The target was a winged helix-turn-helix domain-containing protein from Bacteroidales.

Target sequence: MNKEEIGLNAGMVWHLLSDNAKWSYRTLKEKAGLGDRELGAALGWLAREDKIEIHQEGDELYVSLGINIFIG

Starting nanobody, numbered sequentially along the chain: QVQLQESGGGLVQAGGSLRLSCAASGSTSRIAREDWDRQAPGKQRELVATITVGGYTNYADSVKGRFTISRDNAKNTVYLQMNSLKPEDTAVYYCNAFVALAFHTFETYWGQGTQVTVSS

Computed backbone of the complex, before any changes:
Amino acid sequence: MNKEEIGLNAGMVWHLLSDNAKWSYRTLKEKAGLGDRELGAALGWLAREDKIEIHQEGDELYVSLGINIFIG
Amino acid sequence: QVQLQESGGGLVQAGGSLRLSCAASGSTSRIAREDWDRQAPGKQRELVATITVGGYTNYADSVKGRFTISRDNAKNTVYLQMNSLKPEDTAVYYCNAFVALAFHTFETYWGQGTQVTVSS
């Protein structure tokens, strides 16, 4: 896994998120077709760019579009 | 701008095997993931298998243990090896690719499909 792959995976994950306001980690992982290491790196990339929010609800992580999803 | 061409479909007896190929051309270095989907007449298209740019693979439960997705990066070709075929595997099989265009902008490109028919 290298920086180019992380960036491509991050872009793909961003693309998937654009149709939903909130995703469980499990559902996002299945839809993206990524392993935990790949998805974790992609989410780290997106979080650093302020494109997503990550929060814990019970035993599950949830991912949603960042604050700029209200641009409109 | 990616073009995808499937090949390798055909008629096969139940229990037999086929290998599908999906040759990609164009901006292939921008492909983040390639999928095989299938659609039987009158049914919704379903995901069969995925392979990411890093080589991570996933399969639908209905094909696990029978189908294998792989990629030859030198040929820009993704394969679907289909073993122990059943009549319910009869469908048009499509490859598709998630491709980065710019600035985290992605688009999905599809091939035209290849028919797989499994007779009992």

All structures and outcomes below came from computational prediction, and no binding was measured.

## Candidate 1: position 58

The first substitution was p.Asn58Thr, in the binder's CDR2. The starting design had no reliable pose, so Asn58 had no assignable contacts.

Predicted affinity rose, and this candidate became the incumbent. Thr58 rested against the target's loop residue Gly33. A glycine leaves the backbone exposed, and threonine's compact, branched side chain may have suited that shallow surface.

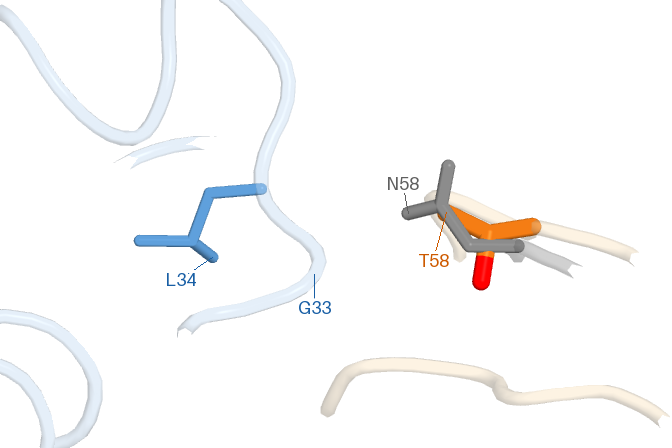
Binder substitution p.Asn58Thr near target Gly33 and Leu34, with the old side chain gray, the new one orange and target residues blue. Here and below, any dashes link polar atoms that lie close in one sampled model; the text goes by what most predictions agree on, which may be fewer bonds.

## Candidate 2: position 104

In CDR3, p.His104Tyr replaced a histidine that lay against target Trp14 and hydrogen-bonded to target His15 through the backbone.

The candidate was superior by the score and took over as incumbent. Tyr104 packed against the target's Gly11, Trp14, Leu46 and Lys51 and hydrogen-bonded to its Glu49. The longer, hydroxyl-tipped ring probably bridged these regions better than histidine. Elsewhere, binder Phe103 exchanged target Ala10 and Leu46 for Gly7, and binder Tyr56 left target Glu38.

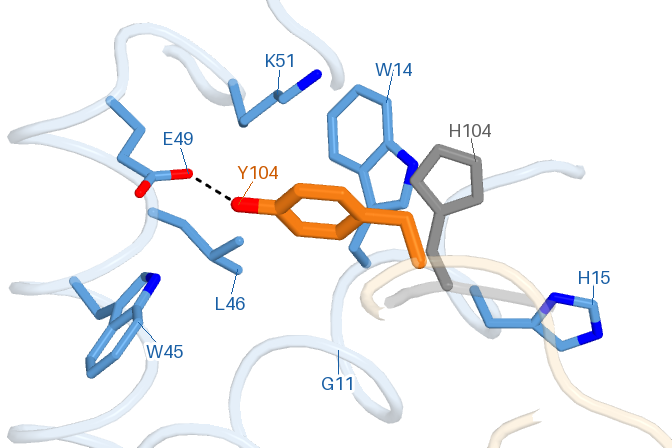
Binder p.His104Tyr with target Gly11, Trp14, His15, Leu46, Glu49 and Lys51.

## Candidate 3: positions 98 and 104

This candidate combined p.Phe98Leu and p.Tyr104His in CDR3. Phe98 had touched target Met12 and His15, while Tyr104 held the contacts just described.

Predicted affinity fell, and the pair was dropped. Leu98 kept only target Met12, His104 kept only target Trp14, and binder Phe103 lost target Gly7. Losing tyrosine's reach was a plausible cause, but this comparison could not separate the substitutions.

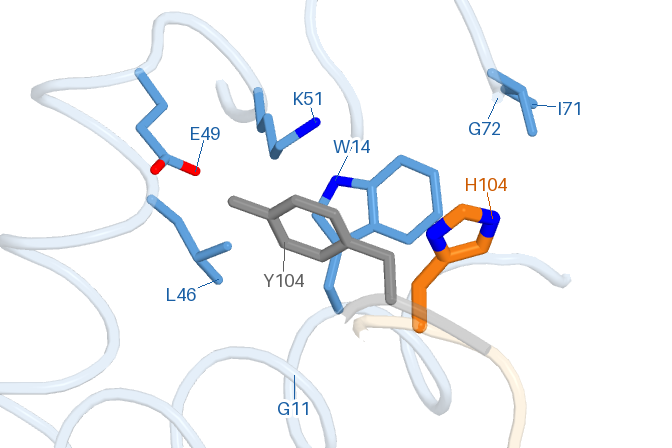
Binder p.Tyr104His with target Gly11, Trp14, Leu46, Glu49 and Lys51.

## Candidate 4: position 52

In CDR2, p.Thr52Tyr enlarged a residue that sat against target Leu34.

The result was inferior by the score, so Thr52 stayed. The pose shifted, with Tyr52 packing on target Leu16 and Lys31 and hydrogen-bonding to Asp19 and Lys31. Binder residues 53, 54 and 56 also found new partners. However, binder Arg33 lost its packing on target Met12 and its hydrogen bonds to the backbone of target Lys31 and Ala32. The bulky ring apparently gained contacts at the expense of more valuable ones.

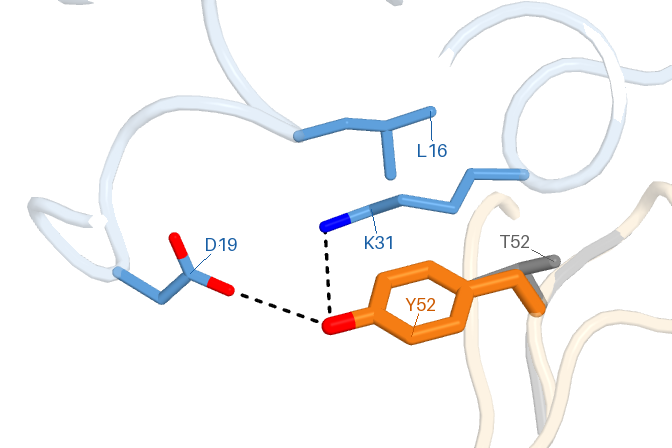
Binder p.Thr52Tyr with target Leu16, Asp19 and Lys31, the old binder laid onto the new pose.

## Candidate 5: position 98

Here p.Phe98Leu was made alone, removing the ring that contacted target Met12 and His15.

Predicted affinity rose, making this the incumbent. Leu98 touched only target Met12, but binder Thr52 gained a hydrogen bond to target Glu38, and binder Tyr56 packed against that same glutamate. A smaller hydrophobic side chain may have let CDR2 settle closer. The result also pointed to p.Tyr104His as the liability in candidate 3.

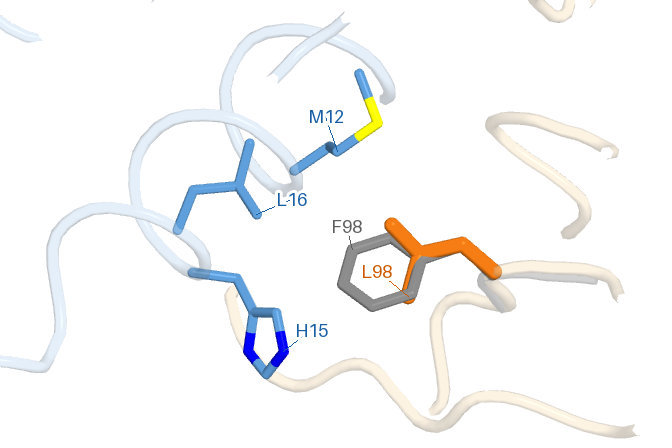
Binder p.Phe98Leu with target Met12, His15 and Leu16.

## Candidate 6: positions 103 and 106

Two CDR3 phenylalanines changed together, through p.Phe103Asp and p.Phe106Tyr. Phe103 had packed on target Gly7, Gly11 and Trp45, and Phe106 on target Gly11, Met12 and His15.

By the score, the candidate was superior, and both substitutions were carried forward. Asp103 only grazed target Gly11, and binder Thr52 lost its bond to target Glu38. Tyr106 preserved the earlier ring's packing and added a hydrogen bond to the backbone of target Leu8. That bond might explain the gain, although neither substitution was tested alone.

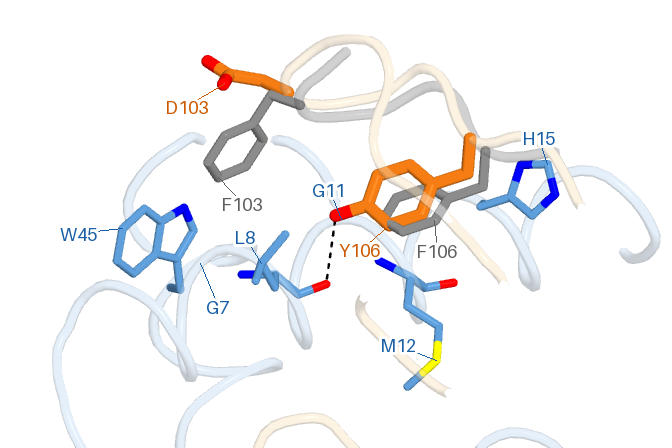
Binder p.Phe103Asp and p.Phe106Tyr with target Gly7, Leu8, Gly11, Met12, His15 and Trp45.

## Candidate 7: position 32

The CDR1 substitution p.Ala32Met lengthened a side chain that nestled against target Leu8 and Met12.

Predicted affinity fell sharply, and the incumbent stood. The complex could no longer be modelled with confidence. Methionine matched the hydrophobic character of this helical surface, but probably needed more room than the site offered.

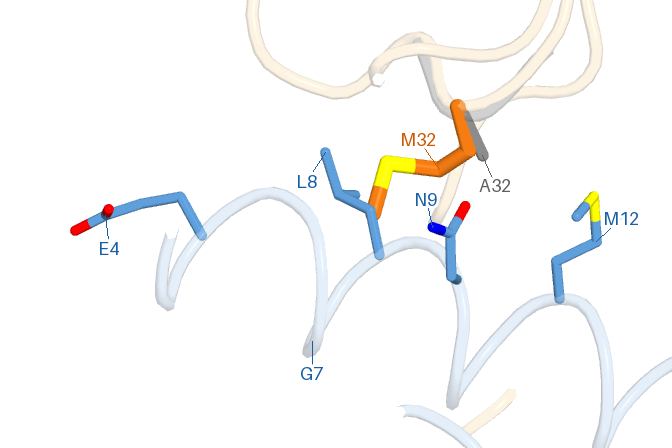
Binder p.Ala32Met with target Leu8, Asn9 and Met12, the variant laid onto the earlier design's pose.

## Candidate 8: position 33

Also in CDR1, p.Arg33Ser replaced the arginine that packed on target Met12 and hydrogen-bonded to the backbone of target Lys31 and Ala32.

This candidate was far inferior by the score and was discarded. No dependable pose emerged. Arginine can lay its long stem against a hydrophobic residue while its tip donates hydrogen bonds to backbone carbonyls, and serine was presumably too short for either role.

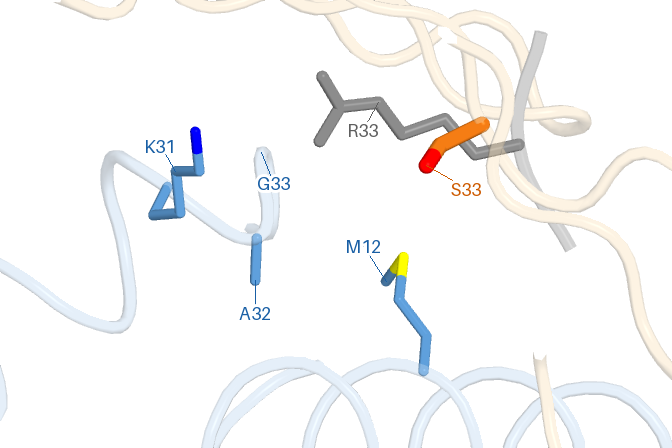
Binder p.Arg33Ser with target Met12, Lys31, Ala32 and Gly33.

## Candidate 9: positions 98 and 106

The substitutions were p.Leu98Ile and p.Tyr106Phe. Leu98 had rested on target Met12, while Tyr106 had packed on target Gly11, Met12 and His15 and bonded to the Leu8 backbone.

Predicted affinity fell, so neither was kept. Ile98 made only faint contact with target Met12, and Phe106 retained its packing but lacked the hydrogen bond. Isoleucine's different branching, the missing hydroxyl or both could have been responsible.

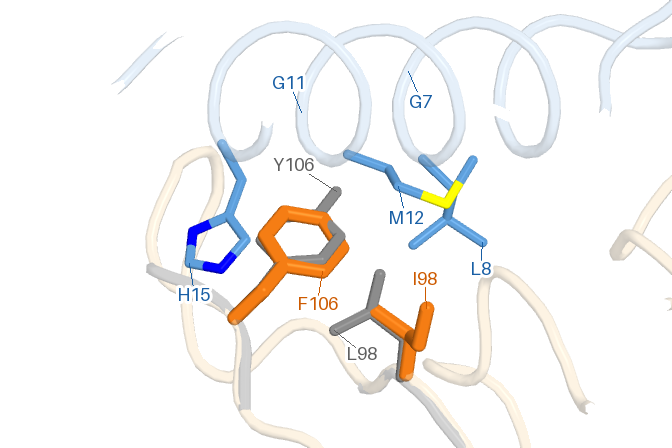
Binder p.Leu98Ile and p.Tyr106Phe with target Leu8, Gly11, Met12 and His15.

## Candidate 10: position 54

In CDR2, p.Gly54Asn added a side chain where glycine had just brushed target Glu5.

A large fall in predicted affinity followed, leaving the incumbent in place. The candidate had no trustworthy pose. So light an original contact did not explain the loss; asparagine may have crowded the target or disturbed a loop shape that depended on glycine's flexibility.

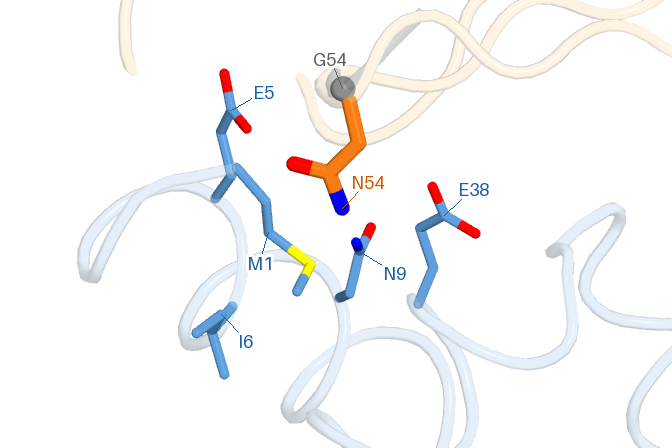
Binder p.Gly54Asn with target Glu5, Ile6, Asn9 and Glu38, the variant laid onto the earlier design's pose.

## Candidate 11: positions 56 and 104

This candidate paired p.Tyr56Gln with p.Tyr104Val. Tyr56, in CDR2, had covered the target's Gly33, Leu34 and Gly35 loop. Tyr104 had contacted target Gly11, Trp14, Leu46, Glu49 and Lys51.

The pair proved far inferior by the score, and both tyrosines stayed. Gln56 touched target Glu38 instead of the loop, and Val104 reached only target Trp14. Losing broad aromatic surfaces probably mattered, though each substitution's share was unknown.

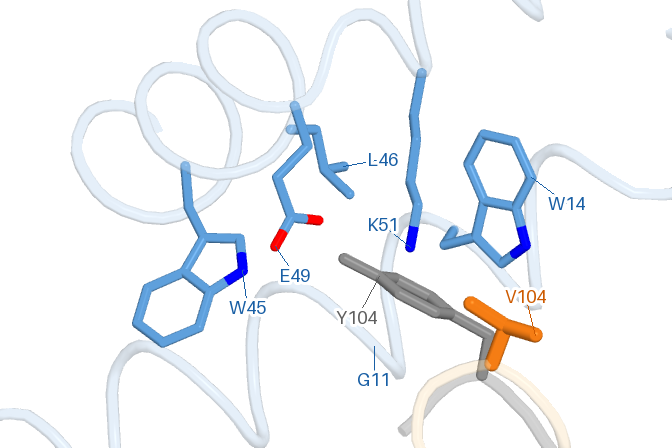
Binder p.Tyr104Val with target Gly11, Trp14, Leu46, Glu49 and Lys51.

## Candidate 12: position 32

With p.Ala32Asn, a polar amide replaced the binder's methyl group beside target Leu8 and Met12.

Predicted affinity fell steeply, and alanine was retained. The binder could not be placed with confidence. Asparagine and methionine differ in polarity but are both larger than alanine, which suggested limited space as their shared problem.

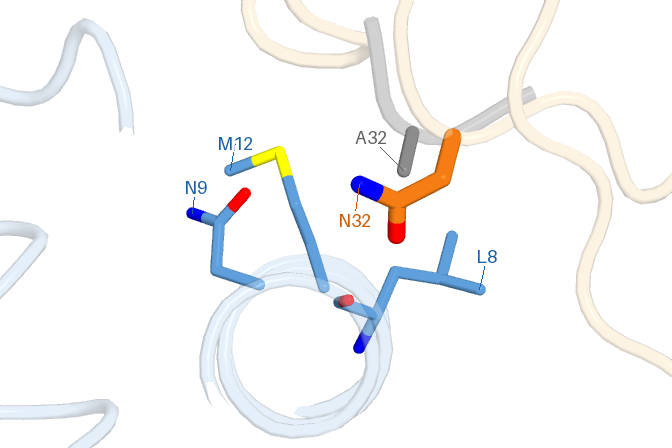
Binder p.Ala32Asn with target Leu8, Asn9 and Met12.

## Candidate 13: positions 32 and 98

Next came p.Ala32Glu together with p.Leu98Met. Both original residues had packed on target Met12, and the alanine also on target Leu8.

The incumbent remained, as this candidate was far inferior by the score. Its pose was unreliable. A larger, charged residue at binder position 32 fitted the crowding explanation, but the effect of Met98 could not be judged separately.

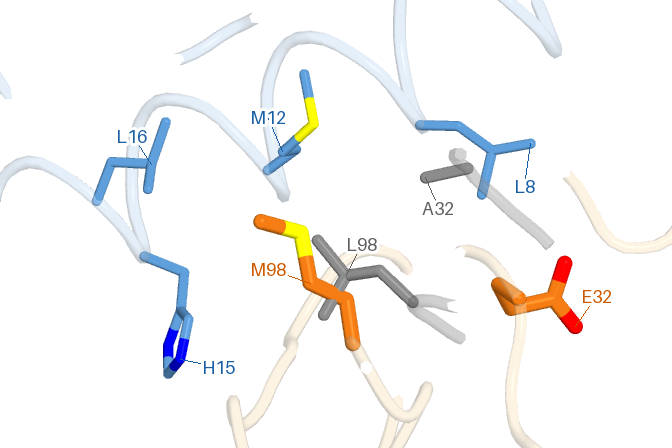
Binder p.Ala32Glu and p.Leu98Met with target Leu8, Met12, His15 and Leu16.

## Candidate 14: position 104

This time p.Tyr104His was made alone, replacing the ring that packed on target Gly11, Trp14, Leu46 and Lys51 and bonded to Glu49.

There was a large fall in predicted affinity, and Tyr104 was kept. His104 formed no persistent contact with the target. This isolated tyrosine's contribution and supported the inference that its length and hydroxyl suited the site better than histidine's smaller ring.

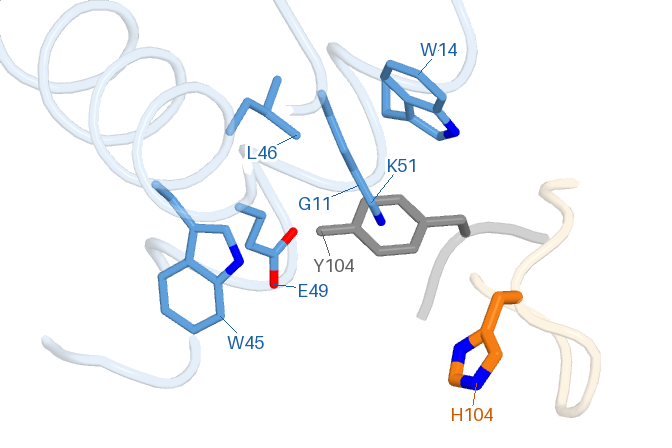
Binder p.Tyr104His with target Gly11, Trp14, Leu46, Glu49 and Lys51.

## Candidate 15: position 31

In CDR1, p.Ile31Met changed a residue in marginal contact with target Leu8.

Predicted affinity was essentially unchanged, and the incumbent was retained. Met31 likewise only skimmed target Leu8, suggesting that neither hydrophobic side chain contributed much.

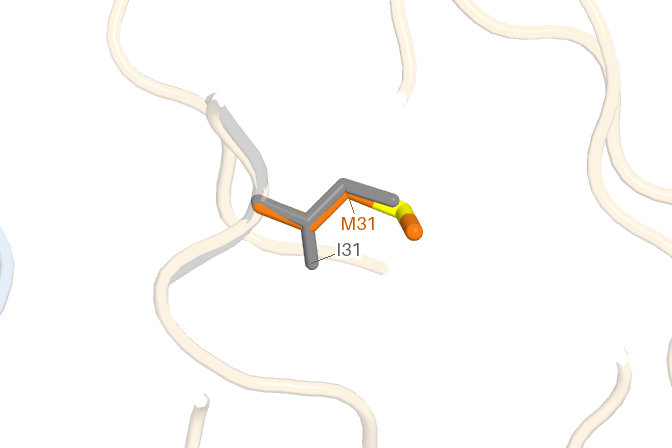
Binder p.Ile31Met, with no target residue close enough to be drawn.

## Candidate 16: position 30

The CDR1 substitution p.Arg30Lys exchanged one basic residue for another, where arginine had lightly touched target Leu8.

The candidate was comparable by the score and was not adopted. Lys30 made the same slight contact, so preserving the charge at this peripheral position probably altered little.

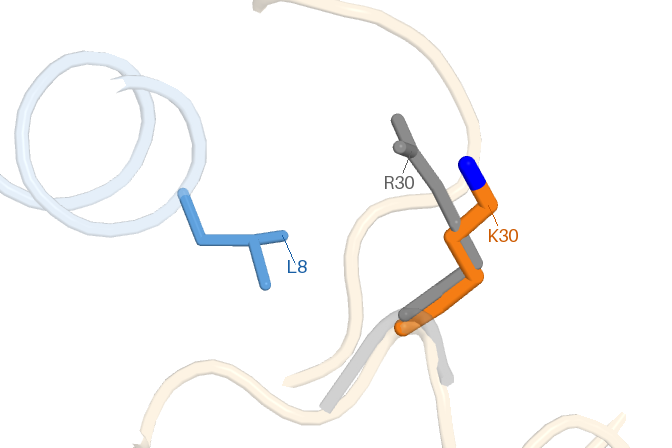
Binder p.Arg30Lys with target Leu8.

## The resulting design

The best design was candidate 6, carrying p.Asn58Thr, p.Phe98Leu, p.Phe103Asp, p.His104Tyr and p.Phe106Tyr. Its predicted affinity was far above that of the start, although its interface was modelled with only moderate confidence.

Final sequence: QVQLQESGGGLVQAGGSLRLSCAASGSTSRIAREDWDRQAPGKQRELVATITVGGYTTYADSVKGRFTISRDNAKNTVYLQMNSLKPEDTAVYYCNALVALADYTYETYWGQGTQVTVSS

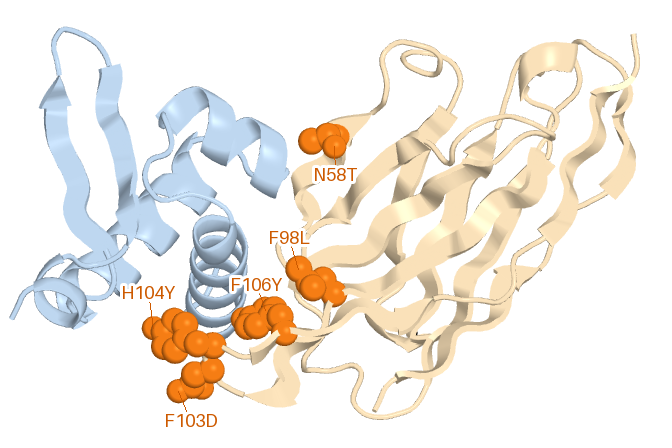
The whole final complex, with the target pale blue, the binder pale orange and side chains that differ from the start as orange spheres.

## What the target favored

The predictions favored close packing along the target helix bearing Leu8, Gly11 and Met12. In the binder, this meant a small alanine at 32, leucine rather than phenylalanine at 98, and long-reaching Arg33 linking target Met12 to the backbone of target Lys31 and Ala32. Binder Tyr104 had the strongest support, packing around target Trp14 and Leu46 while bonding to Glu49. Binder Tyr106 added a bond to the target's Leu8 backbone, though its benefit was never isolated.

In CDR2, the favored arrangement placed Thr52, Tyr56 and Thr58 over the target's Gly33 to Gly35 loop, with binder Val53 against target Glu5 and Leu8. Binder positions 30 and 31 tolerated conservative changes, and position 103 did not need a ring in the final design. The predictions argued against enlarging binder positions 32, 52 or 54, and against shortening Arg33 or Tyr104.